# Side-chain swaps in a nanobody against a Bacteroides transposase domain

A tryptophan juts from a helix at the heart of this site, with a second tryptophan and a tyrosine about a turn away and a strand running alongside. The target is a transposase IS110-like N-terminal domain-containing protein from Bacteroides, and the binder is a 120-residue nanobody. All structures and outcomes here are computed, and none has been tested in the laboratory.

Target sequence: MRIVCGLDVHKDSVFVCILNEKGEKFEAKYGVLTPELEELHQLLLTHEVKEVTMESTSIYWYPIWRILSDIECLKLVNPLLHQAASRQKK

Starting binder: QVQLQESGGGSVQAGGSLRLSCVASGSTSGILAMDWYRQAPGKQRELVAGIIIGDVTVYGDFVKGRFTISRDNAKNTVYLQMDSLKPEDTAVYYCAAAWQDEDYPIKAYWGHGTQVTVSS

Structure prediction before any mutation:
């Protein structure tokens, strides 16, 4: 069964949505301190998540990426758009 | 696809300064962040400083204003200015880059490391 996960990453919290092929959805919220990120990691392992797409403000994706290093497919949404936009100011 | 080359390590007396450099080459347009990590014997690797897309900087708590990360955009080079060095700063310092092609997972690239030794 294919199981995918979306992460919405903020300074102090991570919102999680896990979705399977049957349309069943699981949602949760975690803090960003190491014990809570380890709980997030265990949640993804328990649900056998193999694909994660992450949307983040600023740099807050980076600690999460490091904790989830064993996840095969972890993507950050639109990473280069922020760099291009900052350079095109009037 | 990205290669990282560190330089600037060496030996210095306590209170001294060093400047580390890390030059990135290859497919550098995909770099999301460039970081400095360090690892002392018997300790876990720890983040020293990072500079992220949009020039946001982060520092490890132990830095306490003594180190400054900066970037020269034209040269794909990141610097770590280390001032007020202490013997406990003795470690191998590693440059790392987080890199992504839009349709692929984020990848990490690491340099070989450069030794910093601070004697009292």
């Amino acid at each position: 069964m294919r199981i995918v996960c979306g992460l919405d990453v903020h300074k102090d919290s991570v919102f999680v949505c896990i979705l399977n092929e049957k349309g069943e959805k699981f949602e949760a919220k975690y803090g960003v301190l190491t014990p809570e990120l380890e709980e997030l990691h265990q949640l993804l392992l328990t649900h056998e998540v193999k694909e994660v797409t992450m949307e983040s403000t600023s740099i807050y994706w980076y600690p999460i990426w490091r904790i989830l290093s064993d996840i095969e497919c972890l993507k950050l949404v639109n990473p280069l758009l922020h760099q291009a936009a900052s350079r095109q100011k009037k | 696809q990205v290669q990282l080359q560190e330089s600037g390590g060496g030996s210095v007396q306590a209170g001294g300064s060093l400047r580390l450099s890390c030059v990135a080459s290859g497919s550098t347009s995909g770099i999301l962040a460039m970081d400095w990590y360090r690892q002392a014997p018997g300790k876990q690797r720890e983040l020293v400083a990072g500079i992220i897309i949009g020039d946001v900087t982060v520092y490890g708590d132990f830095v306490k204003g003594r180190f400054t990360i900066s970037r020269d955009n034209a040269k794909n080079t990141v610097y770590l200015q280390m001032d007020s060095l202490k013997p406990e700063d003795t470690a191998v310092y590693y440059c790392a880059a987080a890199w992504q092609d839009e349709d692929y997972p984020i990848k990490a690239y690491w340099g070989h490391g450069t030794q910093v030794t601070v004697s009292s």

Numbering runs sequentially along each chain and follows no antibody scheme. At the start, the binder's CDR1 loop meets target Trp61 and Tyr62, CDR2 meets target Ile59, and CDR3 spans target Trp65 and the strand from Cys73 to Leu76. Each variant makes swaps in the running best, which is initially the starting binder.

1. What do L32F and Y104S do together? Predicted binding is reduced. Binder Leu32 rests on target Trp61, while binder Tyr104 only grazes target Lys75. The variant has no reliable pose. Phenylalanine may fit poorly beside the tryptophan, but the loss of the tyrosine ring could also matter.

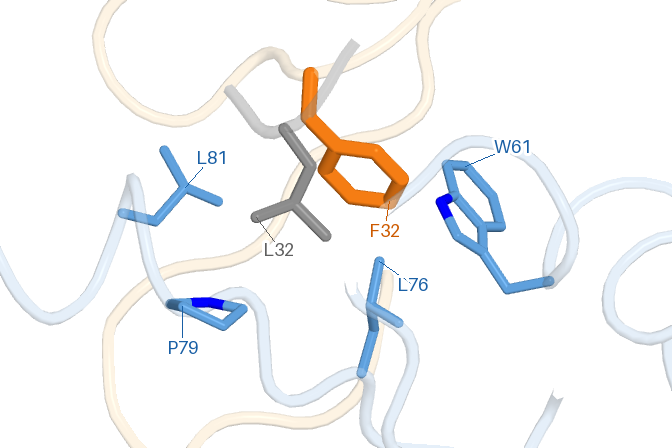
L32F is shown near target Trp61, Leu76 and Leu81, with the old side chain gray, the new one orange and target residues blue. Only one of the repeated predictions is pictured each time, with dashes for its possible hydrogen bonds; the text goes by what most predictions agree on, which may be fewer bonds.

2. How do I52G and V58A fare in CDR2? They are predicted to destabilize the complex. Binder Ile52 lies against target Ile59, whereas binder Val58 has no steady partner. The variant cannot be placed with confidence, plausibly because glycine removes a hydrophobic contact and loosens the loop.

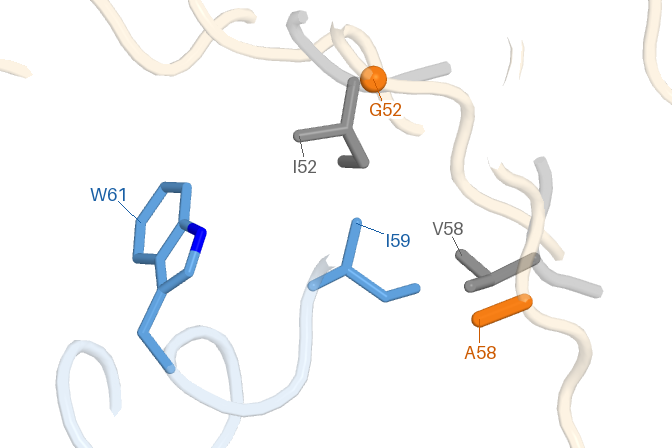
I52G and V58A are shown with target Ile59 and Trp61.

3. What follows from D103E and Y104L? Predicted binding is essentially unchanged, and neither swap is kept. Both original side chains merely brush target Lys75. Binder Leu104 still does, Glu103 has no lasting contact, and elsewhere binder Ile53 gains contact with target His82. Such marginal positions seem to tolerate some variation.

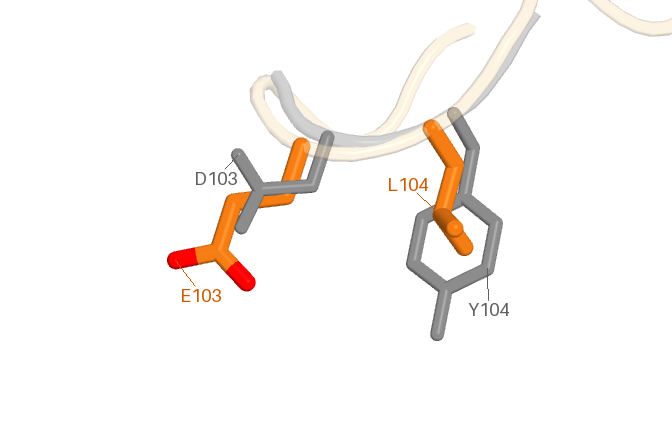
D103E and Y104L are shown, with no target residue near enough to draw.

4. What happens with L32N and I52R? Predicted affinity is lower. Binder Leu32 and Ile52 cover target Trp61 and Ile59 respectively, and no dependable pose emerges once they are replaced. An amide and a charged group probably suit these nonpolar surfaces poorly, though their effects cannot be separated.

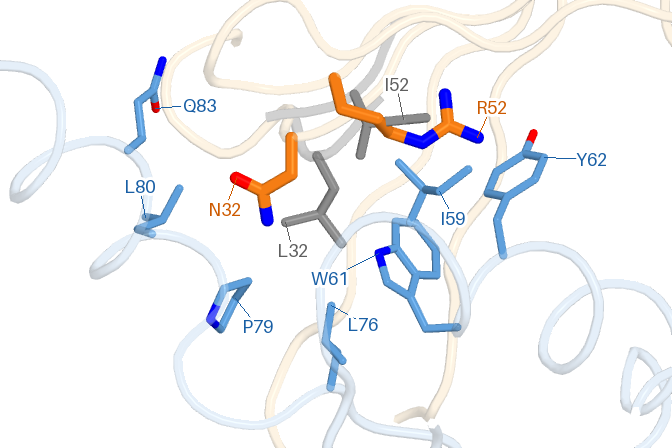
I52R and L32N are laid onto the earlier design's pose, near target Ile59, Trp61 and Tyr62.

5. What does P105V do alone? Predicted binding is greatly improved, and this variant becomes the running best. Binder Pro105 touches target Cys73, and valine reaches target Lys75 as well. Binder Tyr104 gains a backbone-to-backbone hydrogen bond with target Leu76, although binder Gln100 stops packing against that leucine. Proline restricts the backbone while valine favors an extended shape, so the swap probably helps CDR3 pair with the target strand.

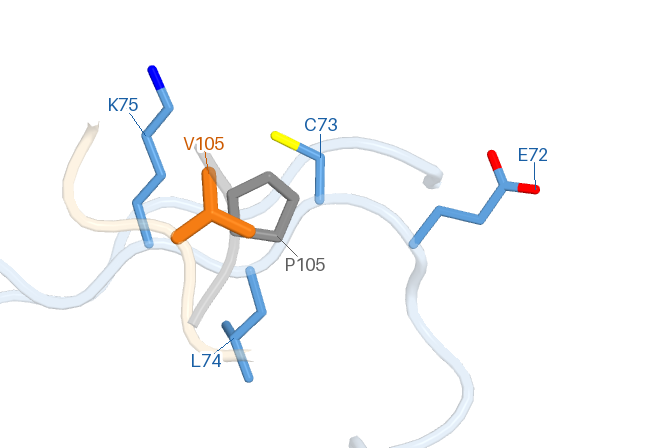
P105V is shown beside target Glu72, Cys73, Leu74 and Lys75.

6. How does the complex respond to A33Q and D35R? The predicted effect is strongly negative. Binder Ala33 and Asp35 both sit against target Tyr62, and the aspartate forms a hydrogen bond with it. The variant finds no convincing pose. Longer side chains may crowd the ring, and arginine cannot replace aspartate as a hydrogen bond acceptor.

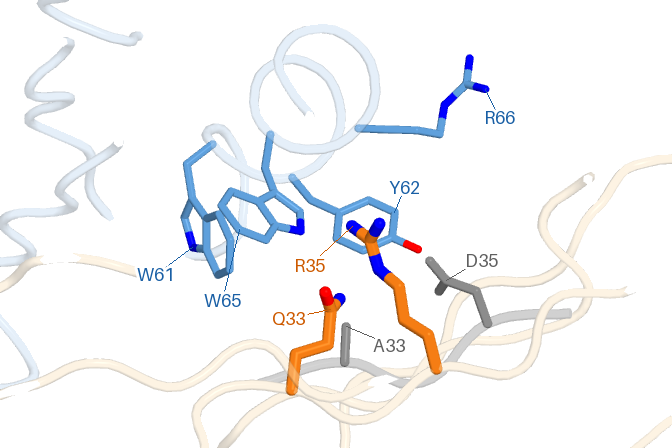
D35R and A33Q are shown with target Trp61, Tyr62, Trp65 and Arg66.

7. What comes of combining I52V, Y104W and I106L? The set is predicted to stabilize the complex, and all three enter the running best. Binder Val52 keeps the isoleucine's contacts with target Ile59 and Tyr62 and adds Trp61. Binder Trp104 retains the backbone bond and reaches target Val77. Binder Leu106, like isoleucine, lies against target Trp61, Trp65 and Leu76 and bonds to the backbone of Leu74. A closer hydrophobic fit is plausible, but no single swap can take the credit.

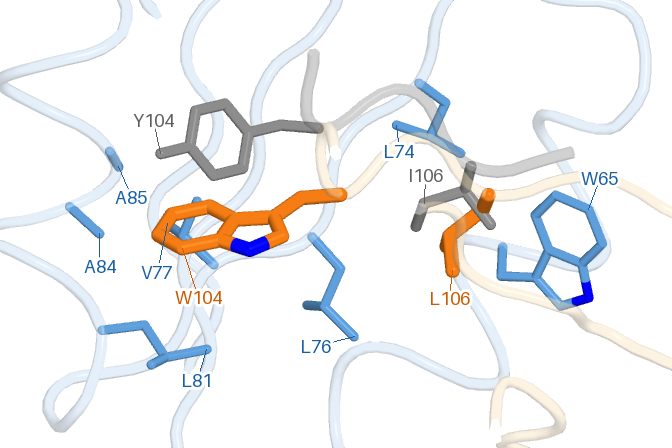
I106L and Y104W are shown among target Trp65, Leu74, Leu76 and Val77.

8. Where do L32R, G50K and Q100R lead? Predicted affinity is much lower. In the running best, Leu32 covers target Trp61, binder Gly50 skims target Tyr62, and binder Gln100 hydrogen-bonds to the backbone of target Leu76. The variant's placement is uncertain. Three long, positive side chains are probably hard to accommodate on this largely nonpolar face.

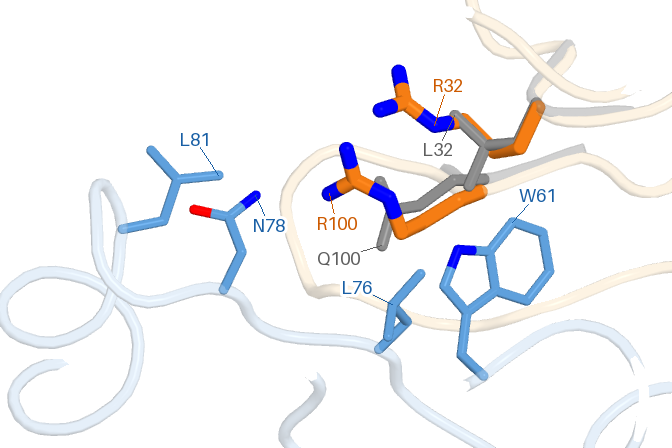
L32R and Q100R are laid onto the earlier design's pose, near target Trp61, Leu76 and Leu81.

9. What is the effect of I53V, D103S and L106P? Predicted binding is sharply reduced. Binder Ile53 and Asp103 make only glancing contact with target Ile59 and Lys75, whereas binder Leu106 engages both helix and strand. With no trustworthy new pose, proline is only the leading suspect: it lacks both leucine's reach and the backbone NH used in strand pairing.

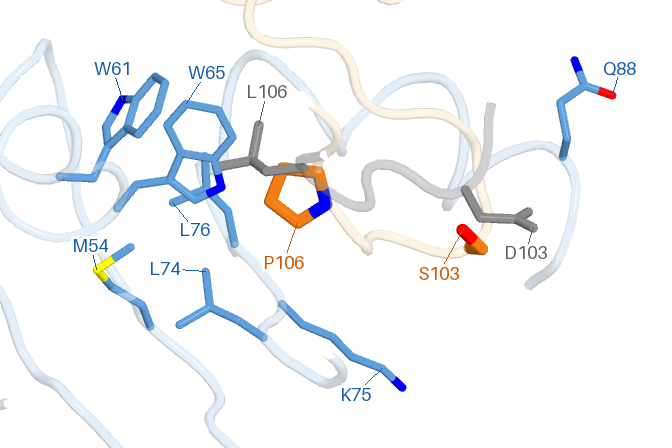
L106P and D103S are shown with target Trp61, Trp65, Leu74, Lys75 and Leu76.

10. How do I51V, V52E and W104Y compare with the running best? Their predicted effect is negative. Binder position 51 stays at the fringe of target Tyr62, but binder Glu52 leaves target Ile59, Trp61 and Tyr62 for Leu81. Binder Tyr104 keeps the backbone bond and trades target Val77 for His82. Target Trp61 loses binder Leu32 and gains Ala33, while binder Ile53 reaches target Ala85 and Gln88. A charge in a hydrophobic patch may drive this rearrangement.

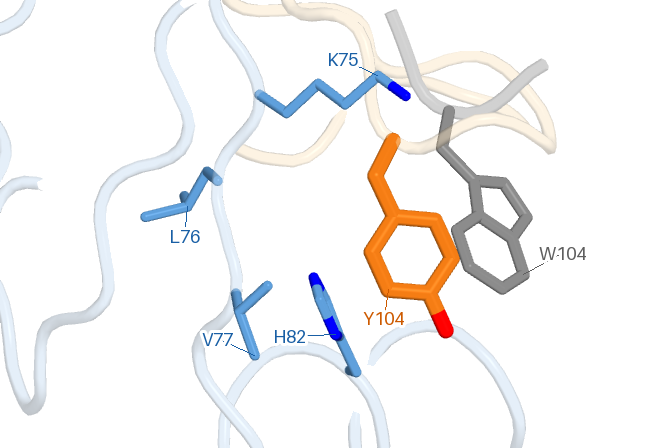
W104Y is shown near target Leu76, Val77 and His82, with the old binder laid onto the new pose.

11. What does A33L do by itself? It is predicted to destabilize the complex severely. Binder Ala33 touches only target Tyr62. Leucine also reaches target Trp61 and Trp65, but binder Ala108 loses its contact with Trp65. The larger side chain may wedge into a space that alanine already fills, so touching more residues need not mean a better fit.

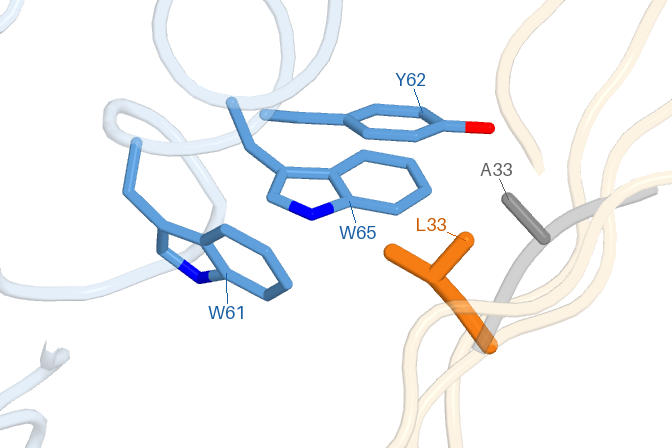
A33L is shown against target Trp61, Tyr62 and Trp65.

12. And what about L32D? Predicted affinity is far lower. Binder Asp32 still lies against target Trp61, as leucine does, so the contacts alone do not explain the result. The likely cost is shielding a carboxylate from water against an aromatic ring, with no compensating partner.

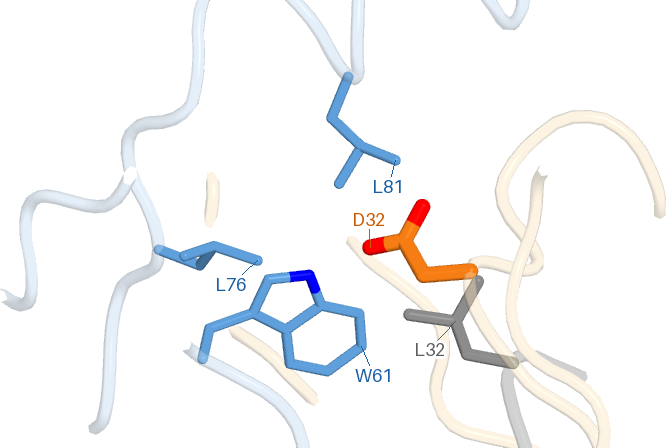
L32D is shown with target Trp61, Leu76 and Leu81.

13. What results from V58Y, W104N and L106I? Predicted binding is reduced. Binder position 58 touches target Tyr62 as either valine or tyrosine, and binder Ile106 keeps the leucine's contacts. Binder Asn104 holds the backbone bond to target Leu76 but loses Val77, and the pose shifts. Extra bulk at 58, lost packing at 104 or altered branching at 106 could each contribute.

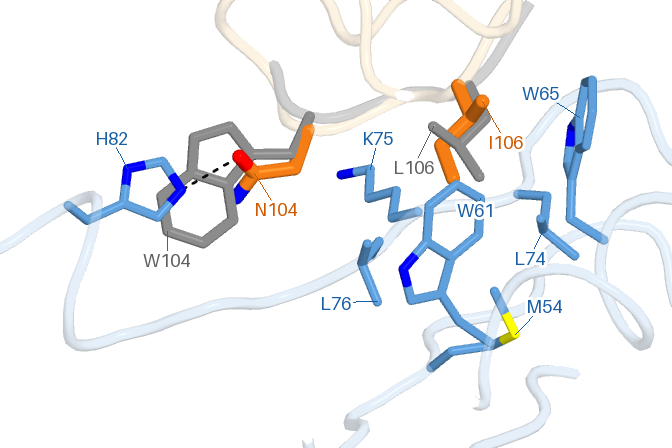
L106I and W104N are shown among target Trp61, Trp65, Leu74, Leu76 and His82.

14. How does a variant with G50S and L106Q fare? The predicted effect is large and negative. Binder Gly50 sits just within reach of target Tyr62, and binder Leu106 nestles among target Trp61, Trp65 and Leu76. No pose can be assigned with confidence after the swaps. A polar amide probably suits that hydrophobic cluster badly, and serine may add crowding.

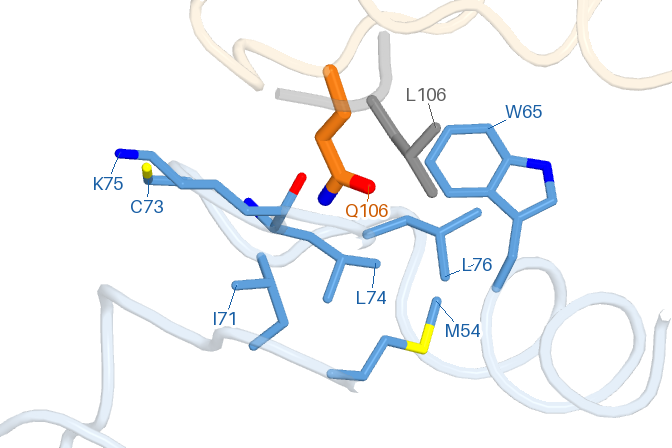
L106Q is laid onto the earlier design's pose, near target Met54, Trp65, Leu74 and Leu76.

15. What do W104Y and A108R bring? Predicted affinity is higher, and both swaps join the running best. Binder Tyr104 keeps the backbone bond to target Leu76 and contacts His82 in place of Val77. Binder Arg108 retains alanine's contact with target Trp65, hydrogen-bonds to its backbone and reaches target Ser69. Arginine can lay its stem along a ring while its tip donates to a carbonyl, which may explain the gain, though the tyrosine could share in it.

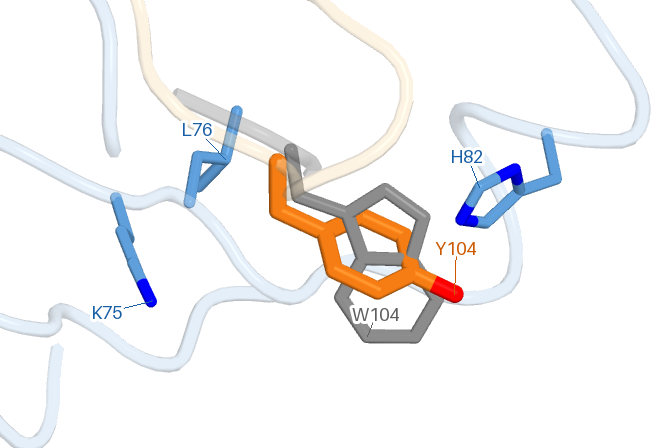
W104Y is shown beside target Lys75, Leu76 and His82, with the old binder laid onto the new pose.

16. What does R108D do? This swap is predicted to destabilize the complex, so arginine stays. Binder Asp108 still touches target Trp65 but loses the bond to its backbone and the contact with target Ser69. Aspartate is short and cannot donate that bond, which supports a role for arginine's reach and chemistry.

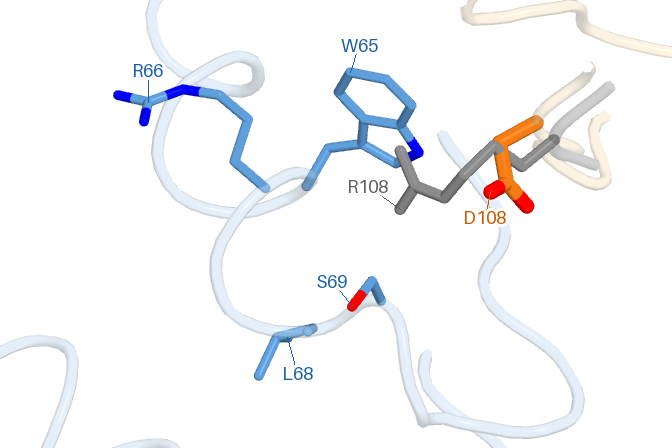
R108D is shown with target Trp65, Arg66, Leu68 and Ser69.

The best design overall is variant 15, which differs from the start by I52V, P105V, I106L and A108R, with position 104 back at tyrosine. Its predicted binding is greatly improved over the start, and its interface is modelled with confidence.

Final binder: QVQLQESGGGSVQAGGSLRLSCVASGSTSGILAMDWYRQAPGKQRELVAGIVIGDVTVYGDFVKGRFTISRDNAKNTVYLQMDSLKPEDTAVYYCAAAWQDEDYVLKRYWGHGTQVTVSS

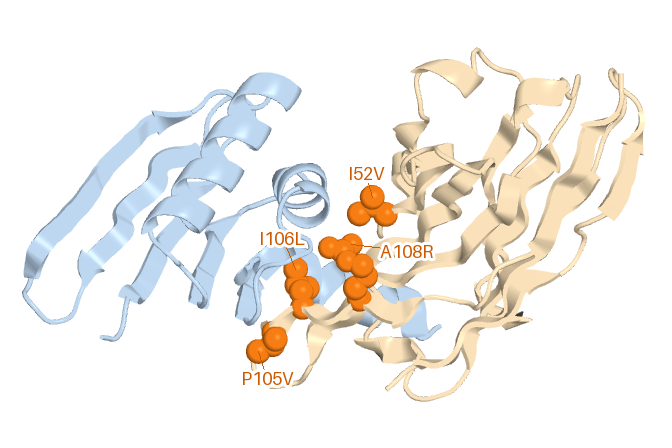
The whole final complex is shown with the target pale blue, the binder pale orange and the side chains that differ from the start as orange spheres.

Against this target, the predictions favor a CDR3 that pairs with the strand, using the backbones of binder positions 104 and 106 to bond with target Leu76 and Leu74. Valine in place of proline at binder position 105 is the clearest single gain. Binder position 106 favors leucine or isoleucine against the target's tryptophans, and 104 accepts tyrosine or tryptophan. At binder position 108, arginine is preferred to aspartate and reaches the backbone of target Trp65.

Around the target's aromatic helix, the predictions favor a binder with hydrophobic Leu32, small Ala33, an aliphatic residue at 52, and Asp35 to hydrogen-bond with target Tyr62. Single swaps argue most strongly against a negative charge at binder position 32 and bulk at 33. Combined swaps suggest, less directly, avoiding arginine at 35, anything larger than glycine at 50, glycine or a charge at 52, and proline or a polar side chain at 106.